# Shaping a nanobody against a Halanaerobium substrate-binding protein

The target is a substrate-binding family protein from Halanaerobium saccharolyticum, possibly a single domain of it.

Target sequence: MLKYFYAMLVTRYKESLELDHKIFDLYEEGLGIVYIDRINKYNSEAIATVLSDRKAGSQMMVNKFITMGHKKIAYVGNIESERFMGYKKAFQENNFKLQDDFIYNTGWNDGYRVGTIAAKKIIKAEKRPTGVVCFNDQVAVGLVQCLQKNDIKVPAEISVSGFDNIEISEYFSPALTTVDIPKRTLARKAVELFVEMIKNKNTADQKRQFIYPVELKYRDSIRKIKQ

Starting nanobody (VHH): QVQLVESGGGLVQAGGSLRLSCAASGFTDEILIMHWYRQAPGKEREWVAAIILLVDYTHYADSVKGRFTISRDNAKNTVYLQMNSLKPEDTAVYYCNVLTLSDDGEFDFYWGQGTQVTVSS

The two are predicted to dock like this:
């Protein structure tokens, strides 16, 4: 497919330094390449990339928990991510001290099962958070489902948020508070860059990274805490 | 259900013309790009032309540039391939293909069933 069109859109595949290296080799052979909401880990500066502002999104979510009165706010996700940087930034700006007991590092593991595992750890923990900021919606759904199976009410006992605003987040019970990514805007910009590469094979290079703002999607999975 | 239906193929003498149509129906996702591909017997499928709907831009393979024109009818969700100055080497099954964008930001590709074009010397 891409061989016949002379360009490539990189959006969904398992992250792999080996795969990113192979894609970079194609870029150096002259193939037009656009990464969508991810970065080529082998060499990110040369390849056109369209991104959501993940750090700002996570920071915004943690600030929402804080304005709703939460002080014991856990993070479930990869601590090497921009989303964790946003979590830390929100704590720093509000003079909250990071507590290792509330950081549930998942590494690059992802999905509903990751959320289930984290919920079991939270249930057994000596200190229980009142709010949990999950790396993404799948982790959040798995976490909430496990909490509910163990008779812990969401949001009444533990508030939970996600990231991405995937379809299930709206229809889940409770409907999941999350961060909305401008998925269509990212895709449209990527197609525009793709067309520029087709028109101007040698080009092109002005700005290589385009970062787009995200929005908080407030739903039913977090609650205000009384003093 | 999503469907792509090609039509307009047939037998034509060298130097002649044909107009292919690709009618898209049942799509709920946004169609971003519509393509024509072709596959001659014993050969790999090759790209022929594209219309990039987002920016109203057309692009052609070198082998057909100047002879083929891709166009669309927005009201009918239909794309056309006007093929002029046909050569025996244009003989192939011609396929319509679309790239879509879902509400979740996912790209998908869909193929039609193909229509036969035969150019006799």
């Amino acid at each position: 497919m891409l061989k016949y069109f002379y360009a490539m859109l990189v959006t969904r595949y398992k992250e792999s330094l080996e795969l990113d290296h192979k894609i970079f080799d194609l870029y150096e052979e002259g193939l037009g390449i656009v990464y969508i909401d991810r970065i080529n880990k082998y060499n990110s500066e040369a390849i056109a990339t369209v991104l959501s502002d993940r750090k700002a999104g996570s920071q915004m979510m943690v600030n929402k928990f804080i304005t709703m009165g939460h002080k014991k706010i856990a993070y479930v996700g990869n601590i090497e991510s921009e989303r964790f940087m946003g979590y830390k930034k929100a704590f720093q700006e509000n003079n909250f001290k990071l507590q290792d007991d509330f950081i549930y590092n998942t590494g690059w593991n992802d999905g509903y099962r990751v959320g289930t595992i984290a919920a079991k750890k939270i249930i057994k923990a000596e200190k229980r958070p009142t709010g949990v900021v999950c790396f993404n919606d799948q982790v959040a759904v798995g976490l909430v489902q496990c909490l509910q199976k163990n008779d812990i009410k969401v949001p009444a006992e533990i508030s939970v948020s996600g990231f991405d605003n995937i379809e299930i987040s709206e229809y889940f019970s409770p409907a999941l508070t999350t961060v909305d990514i401008p998925k269509r805007t990212l895709a449209r910009k990527a197609v525009e860059l793709f067309v520029e590469m087709i028109k101007n094979k040698n080009t092109a290079d002005q700005k290589r990274q385009f970062i787009y703002p995200v929005e908080l999607k407030y739903r039913d999975s977090i609650r205000k805490i009384k003093q | 259900q999503v469907q792509l239906v090609e039509s307009g193929g047939g037998l034509v003498q060298a130097g002649g013309s044909l107009r292919l149509s690709c009618a898209a129906s049942g799509f709920t996702d946004e169609i971003l790009i519509m393509h024509w591909y072709r596959q001659a017997p014993g050969k790999e499928r090759e790209w022929v032309a594209a219309i990039i709907l987002l920016v109203d831009y057309t692009h052609y393979a070198d082998s057909v540039k100047g002879r083929f024109t891709i166009s669309r009818d927005n009201a009918k969700n239909t794309v056309y391939l006007q093929m002029n100055s046909l050569k025996p080497e244009d003989t192939a099954v011609y396929y319509c293909n679309v790239l879509t964008l879902s509400d979740d930001g996912e790209f998908d590709f869909y193929w039609g069933q193909g229509t036969q074009v035969t150019v006799s010397s």

The site includes a helical stretch of the target with basic residues (K183, R184, R188, K199), the acidic E192 and nonpolar residues such as A187, V191, V195 and I198. Nearby lie the target's strand residues L9 and I36, its T11–Y13 loop, and D37, Q138, I166 and E167.

All structures and outcomes here are computed predictions, and none comes from an assay. Numbering runs sequentially along each chain and follows no antibody scheme. Each variant is compared with the parent sequence, meaning the best design so far. Changes are always in the binder, whose binding loops are CDR1, CDR2 and CDR3.

## The CDR2 loop

Problem 1. The model cannot place the starting nanobody reliably, so its residues have no known contacts. What does I52→L + Y57→F do in CDR2?

Solution. The variant comes out behind in the prediction and is dropped. One change moves a side-chain branch and the other removes a hydroxyl, but with the placement still uncertain, no contact explains the loss.

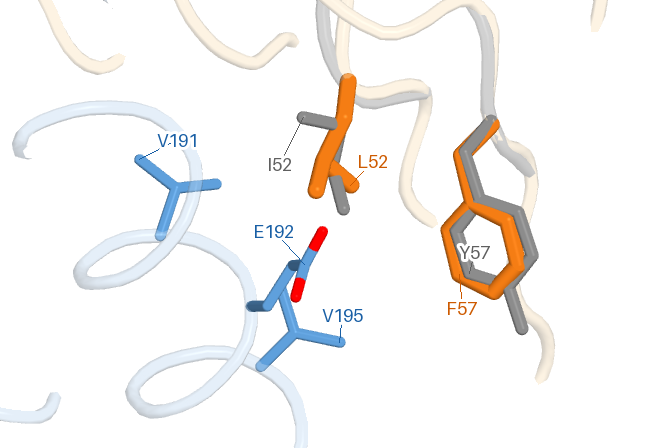
I52→L + Y57→F near target V191, E192 and V195, with the old binder overlaid on the new pose, old side chains in gray, new ones in orange and target residues in blue. Dashes in these pictures mark polar contacts in a single prediction; the text goes by what most predictions agree on, which may be fewer bonds.

Problem 2. Y57→M replaces an aromatic ring with a flexible, sulfur-containing chain. How does it fare?

Solution. It is predicted to weaken binding, and the parent sequence stays. No dependable pose emerges, though the ring's size or rigidity may matter.

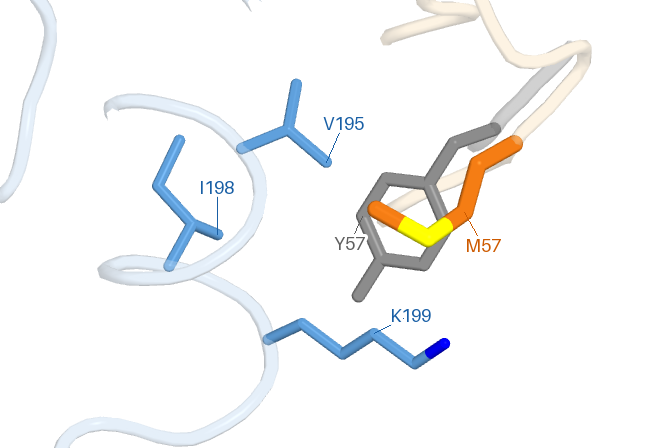
Y57→M beside target V195, I198 and K199.

Problem 3. What about Y57→L, which puts a branched hydrocarbon at the same position?

Solution. The predicted effect is negative, and the binder remains unplaced. Together with methionine, leucine suggests that hydrophobicity alone is not enough here.

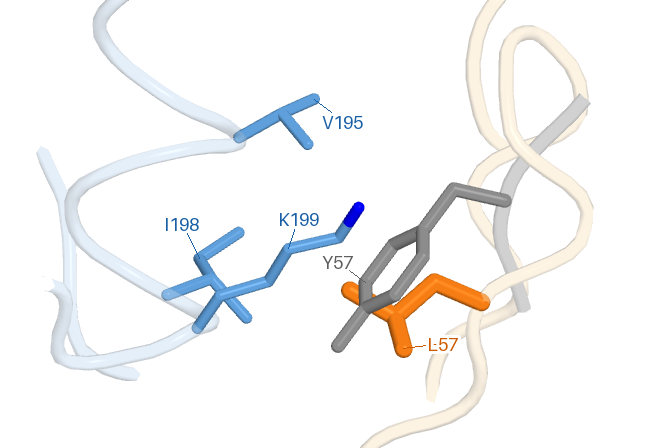
Y57→L with target V195, I198 and K199.

## Across the binding loops

Problem 4. L54→Q + D104→A makes a CDR2 residue polar and removes a charge from CDR3. Neither old residue has an assigned partner. Which way does the prediction move?

Solution. By the model, this variant is less likely to bind, so it is set aside. Losing either the nonpolar surface or the carboxylate could be responsible, and there is no reliable structure to consult.

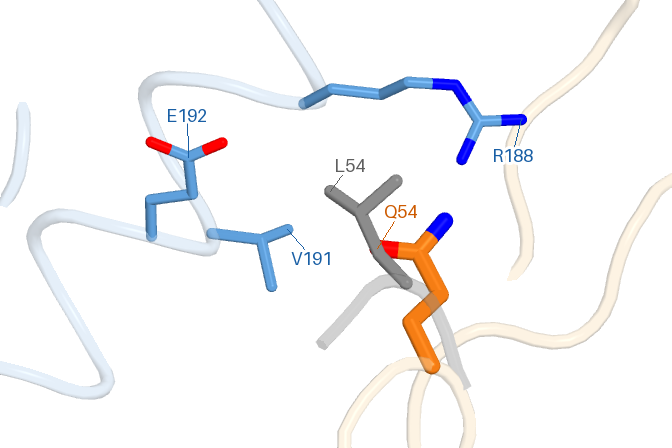
L54→Q near target R188, V191 and E192.

Problem 5. Still on the starting sequence, what follows from D104→N + F107→P in CDR3?

Solution. The pair is predicted to weaken binding and is not kept. Asparagine removes a charge, while proline removes an aromatic ring and constrains the backbone. The pose is too uncertain to show which matters.

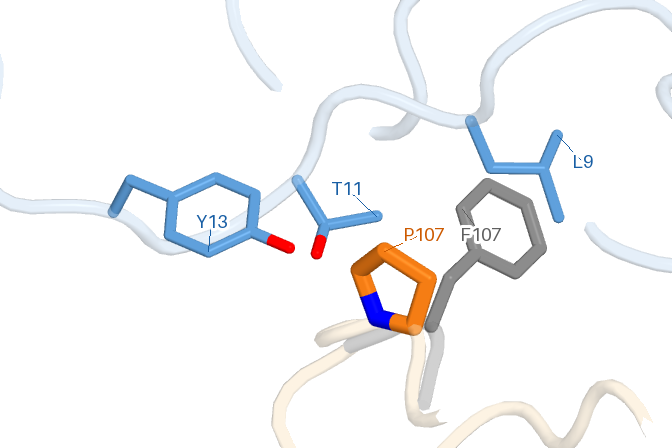
F107→P near target L9, T11 and Y13, with the old binder overlaid on the new pose.

Problem 6. I33→V + D103→G trims a CDR1 side chain and removes an acidic one from CDR3, both without known contacts. What is the effect?

Solution. Predicted binding is about the same, and the parent sequence is retained. The binder still has no settled position, so this says little about either residue's role in a formed interface.

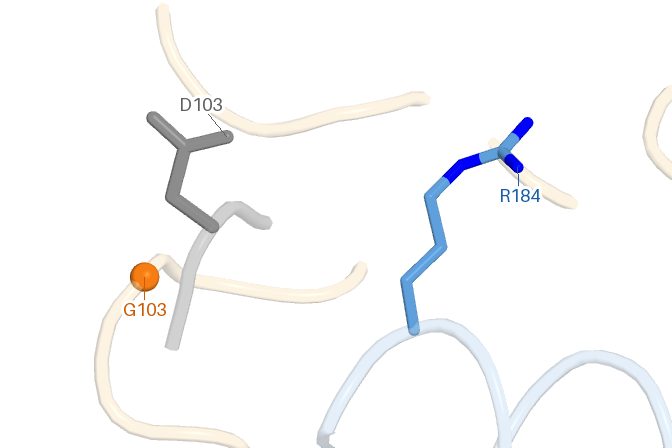
D103→G with target R184.

Problem 7. How does Y57→F behave on its own?

Solution. It comes out roughly level in the prediction, again without a trustworthy pose, and is not adopted. In this background the ring seems to matter more than the hydroxyl. That points to I52→L, alone or in combination, as the likely liability in the first variant.

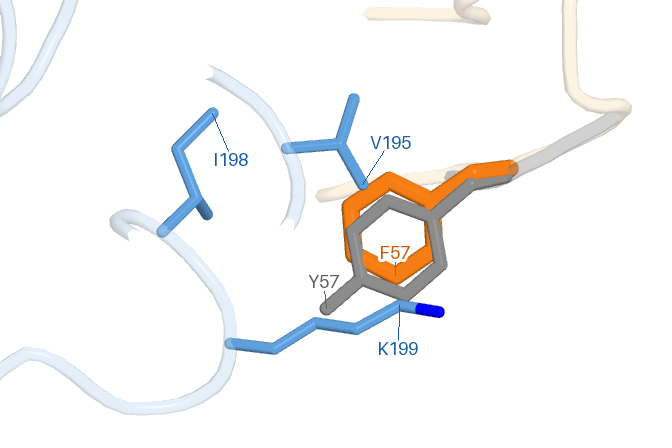
Y57→F beside target V195, I198 and K199.

Problem 8. L54→Y + L101→D exchanges two leucines of unknown role for a ring in CDR2 and an acid in CDR3. How does it compare?

Solution. The predicted effect is negative, so the starting sequence remains the parent. No credible contacts are available to separate the two changes.

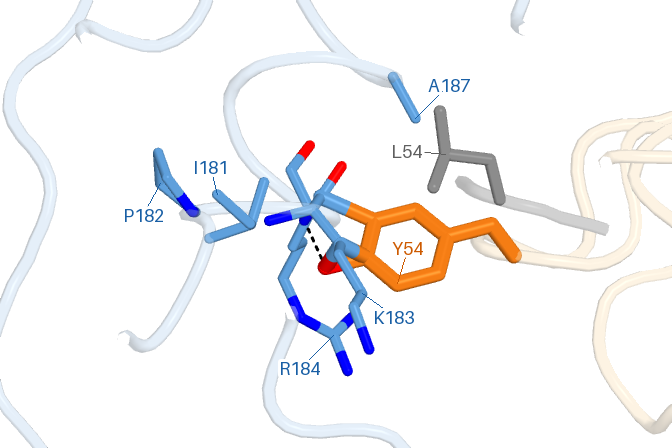
L54→Y with target I181, P182, K183, R184 and A187, the old binder overlaid on the new pose.

## The target's helical face

Problem 9. I52→Y + E106→L puts a ring in CDR2 and swaps a CDR3 acid for a hydrocarbon. The old residues have no established contacts. What happens?

Solution. The variant comes out ahead in the prediction and becomes the parent sequence. The model can now place the binder: Y52 lies against target V191, F194 and V195, and L106 rests on target R12. A broad ring plausibly covers that nonpolar patch well, and leucine can lie along the hydrocarbon stem of arginine. Neither change is tested alone, so the credit belongs to the pair.

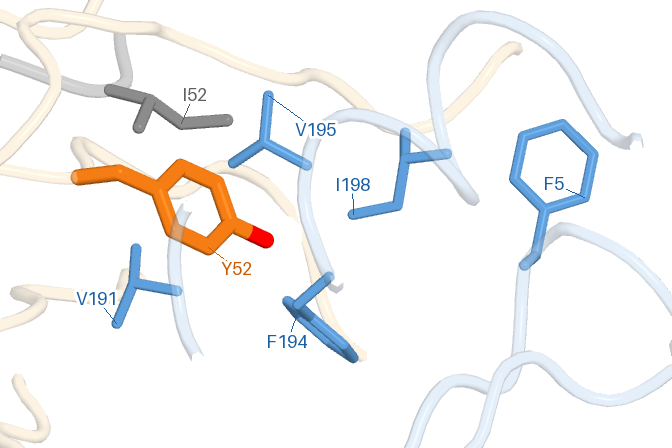
I52→Y among target F5, V191, F194, V195 and I198.

Problem 10. In CDR3, L101 sits against target K183 and A187, while S102 only grazes K183. What does L101→F + S102→D do?

Solution. It is predicted to weaken binding and is discarded. The pose becomes uncertain again. An acid near a lysine looks attractive, but the aspartate may be poorly aimed, or phenylalanine may be too bulky for the leucine's space.

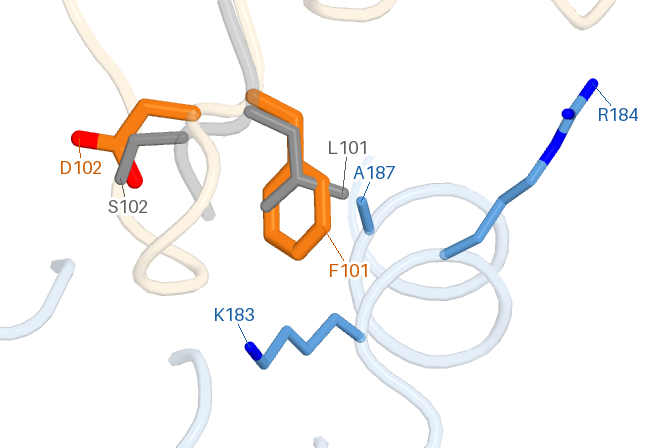
L101→F + S102→D near target K183, R184 and A187.

Problem 11. Binder Y57 now leans on target V195 and K199. What is the result of Y57→E?

Solution. By the model, the variant is far less likely to bind, and Y57 stays. No reliable pose survives. Glutamate could in principle pair with K199, but it offers V195 little nonpolar surface. A preference for an aromatic ring fits every change tried here, since only phenylalanine holds level.

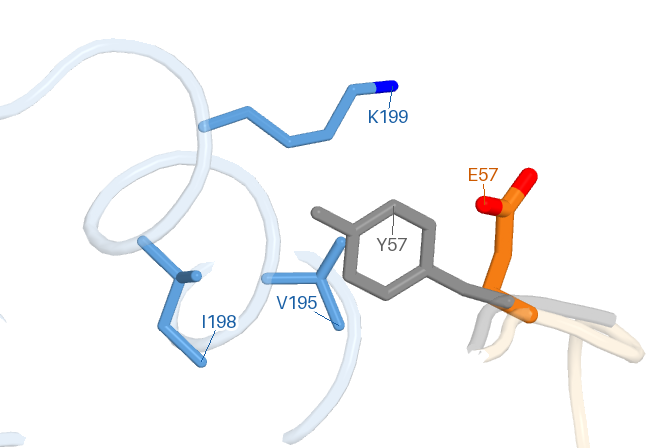
Y57→E near target V195, I198 and K199, with the variant overlaid on the earlier pose.

## CDR3 and the target's strands and loops

Problem 12. Binder G105 has no consistent partner, while F107 touches target L9, T11, I36 and A187. How does G105→R + F107→L fare?

Solution. The predicted effect is large and positive, and both changes enter the parent sequence. R105 lies against target Y13, and L107 keeps contact with T11 and I36. Elsewhere, binder D104 gains a hydrogen bond to target Q138, binder L99 meets target L2, and binder L106 meets target L186.

Arginine offers a long chain and a flat, charged tip, both suited to an aromatic neighbor. The smaller leucine may let the loop settle closer. Either change could drive the gain, as neither is isolated.

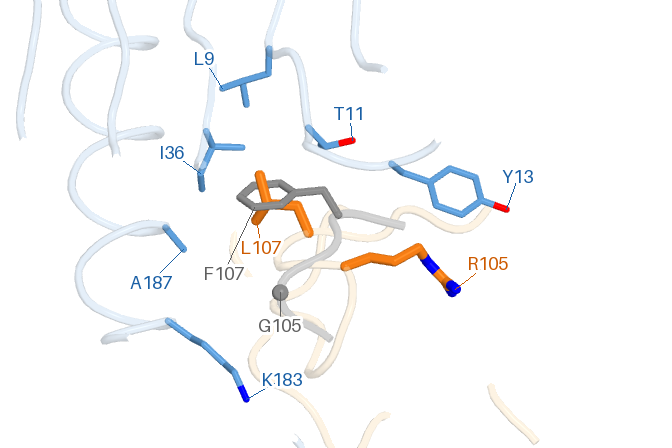
G105→R + F107→L with target L9, T11, Y13, I36, K183 and A187.

## Around target R184 and R188

Problem 13. E30 in CDR1 forms a salt bridge with target R184, and L54 in CDR2 rests on target R188. What does E30→T + L54→R bring?

Solution. The variant falls far behind in the prediction, loses its defined pose and is rejected. Charge is a likely cause, because the pair removes an acid and adds a base beside target arginines. The share due to each change is unknown.

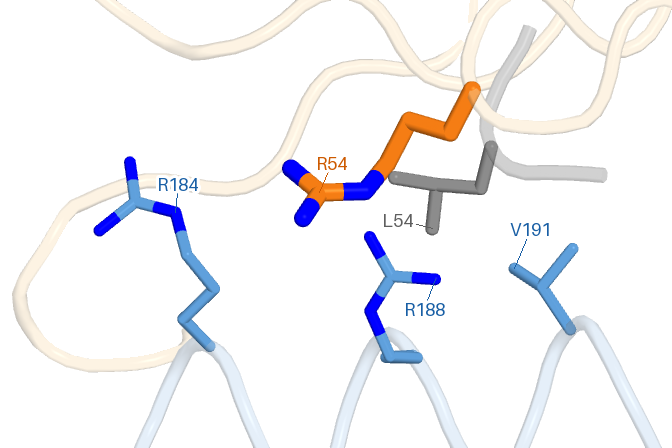
L54→R near target R184, R188 and V191, with the variant overlaid on the earlier pose.

Problem 14. With binder L54 still against target R188, what does L54→Y do alone?

Solution. It is predicted to strengthen binding and is carried forward. Y54 touches target R188 and also E192, probably because the longer ring with its polar tip suits this charged surface.

Other contacts shift too. Binder E30 gains a salt bridge to target R188, binder L32 meets V191, and binder L106 returns to R12 while leaving L186. Binder Y52 and L99 lose touch with target I198 and L2, respectively. The earlier loss with L54→Y + L101→D may therefore stem from the aspartate, although the parent sequence differs as well.

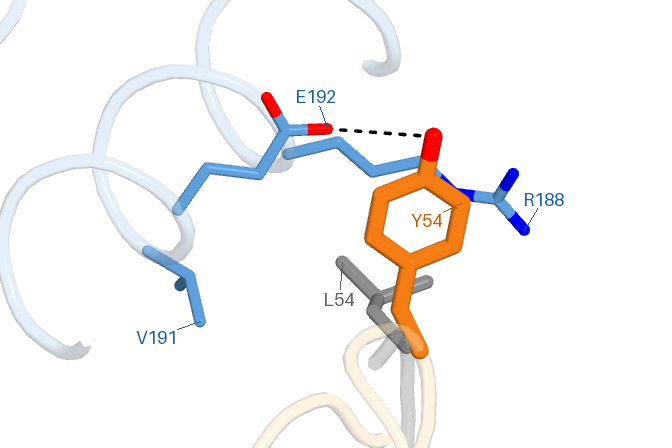
L54→Y beside target R188, V191 and E192.

## The whole interface

The best design carries I52→Y + L54→Y + G105→R + E106→L + F107→L. It comes out far ahead of the start in the prediction, with moderate confidence in the modelled interface.

Final sequence: QVQLVESGGGLVQAGGSLRLSCAASGFTDEILIMHWYRQAPGKEREWVAAIYLYVDYTHYADSVKGRFTISRDNAKNTVYLQMNSLKPEDTAVYYCNVLTLSDDRLLDFYWGQGTQVTVSS

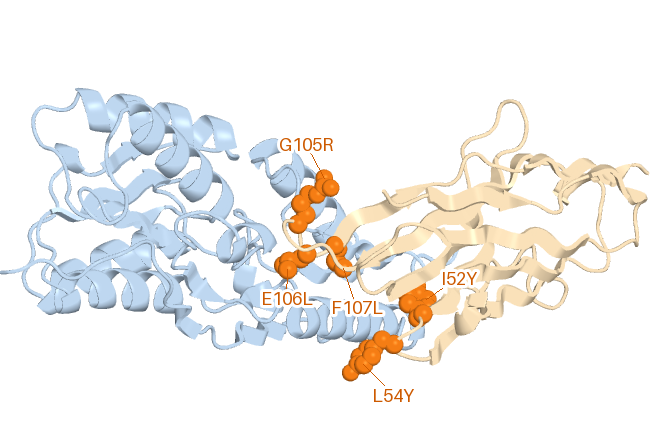
The final complex, with the target in pale blue, the binder in pale orange and side chains that differ from the start as orange spheres.

Along the target's helical face, the predictions favor aromatic residues in CDR2: Y52 on V195, Y54 on R188 and E192, and Y57 on V195 and K199. Binder L32 and I33 cover target V191, and binder H59 meets I198. Single changes support the rings at 54 and 57, while the evidence for 52 comes from paired changes.

In CDR3, they favor R105 against target Y13, together with leucines at 101, 106 and 107. L101 lies on target K183 and R184, L106 on R12, I36, D37 and K183, and L107 on L9, T11, I36 and A187.

The favored design also keeps acids facing basic and polar target residues. Binder E30 pairs with R184 and R188. Binder D103 pairs with K183, touches I166 and hydrogen-bonds to the E167 backbone. Binder D104 hydrogen-bonds to Q138 and makes a backbone hydrogen bond with R12. These roles come from the modelled structure, as none of these acids is changed alone.

The predictions argue against non-aromatic residues at 57, especially glutamate, and against making positions 30 and 54 jointly more positive. Paired changes also suggest caution with an acid or a bulky ring at 101, with proline at 107 and with removing the acid at 104.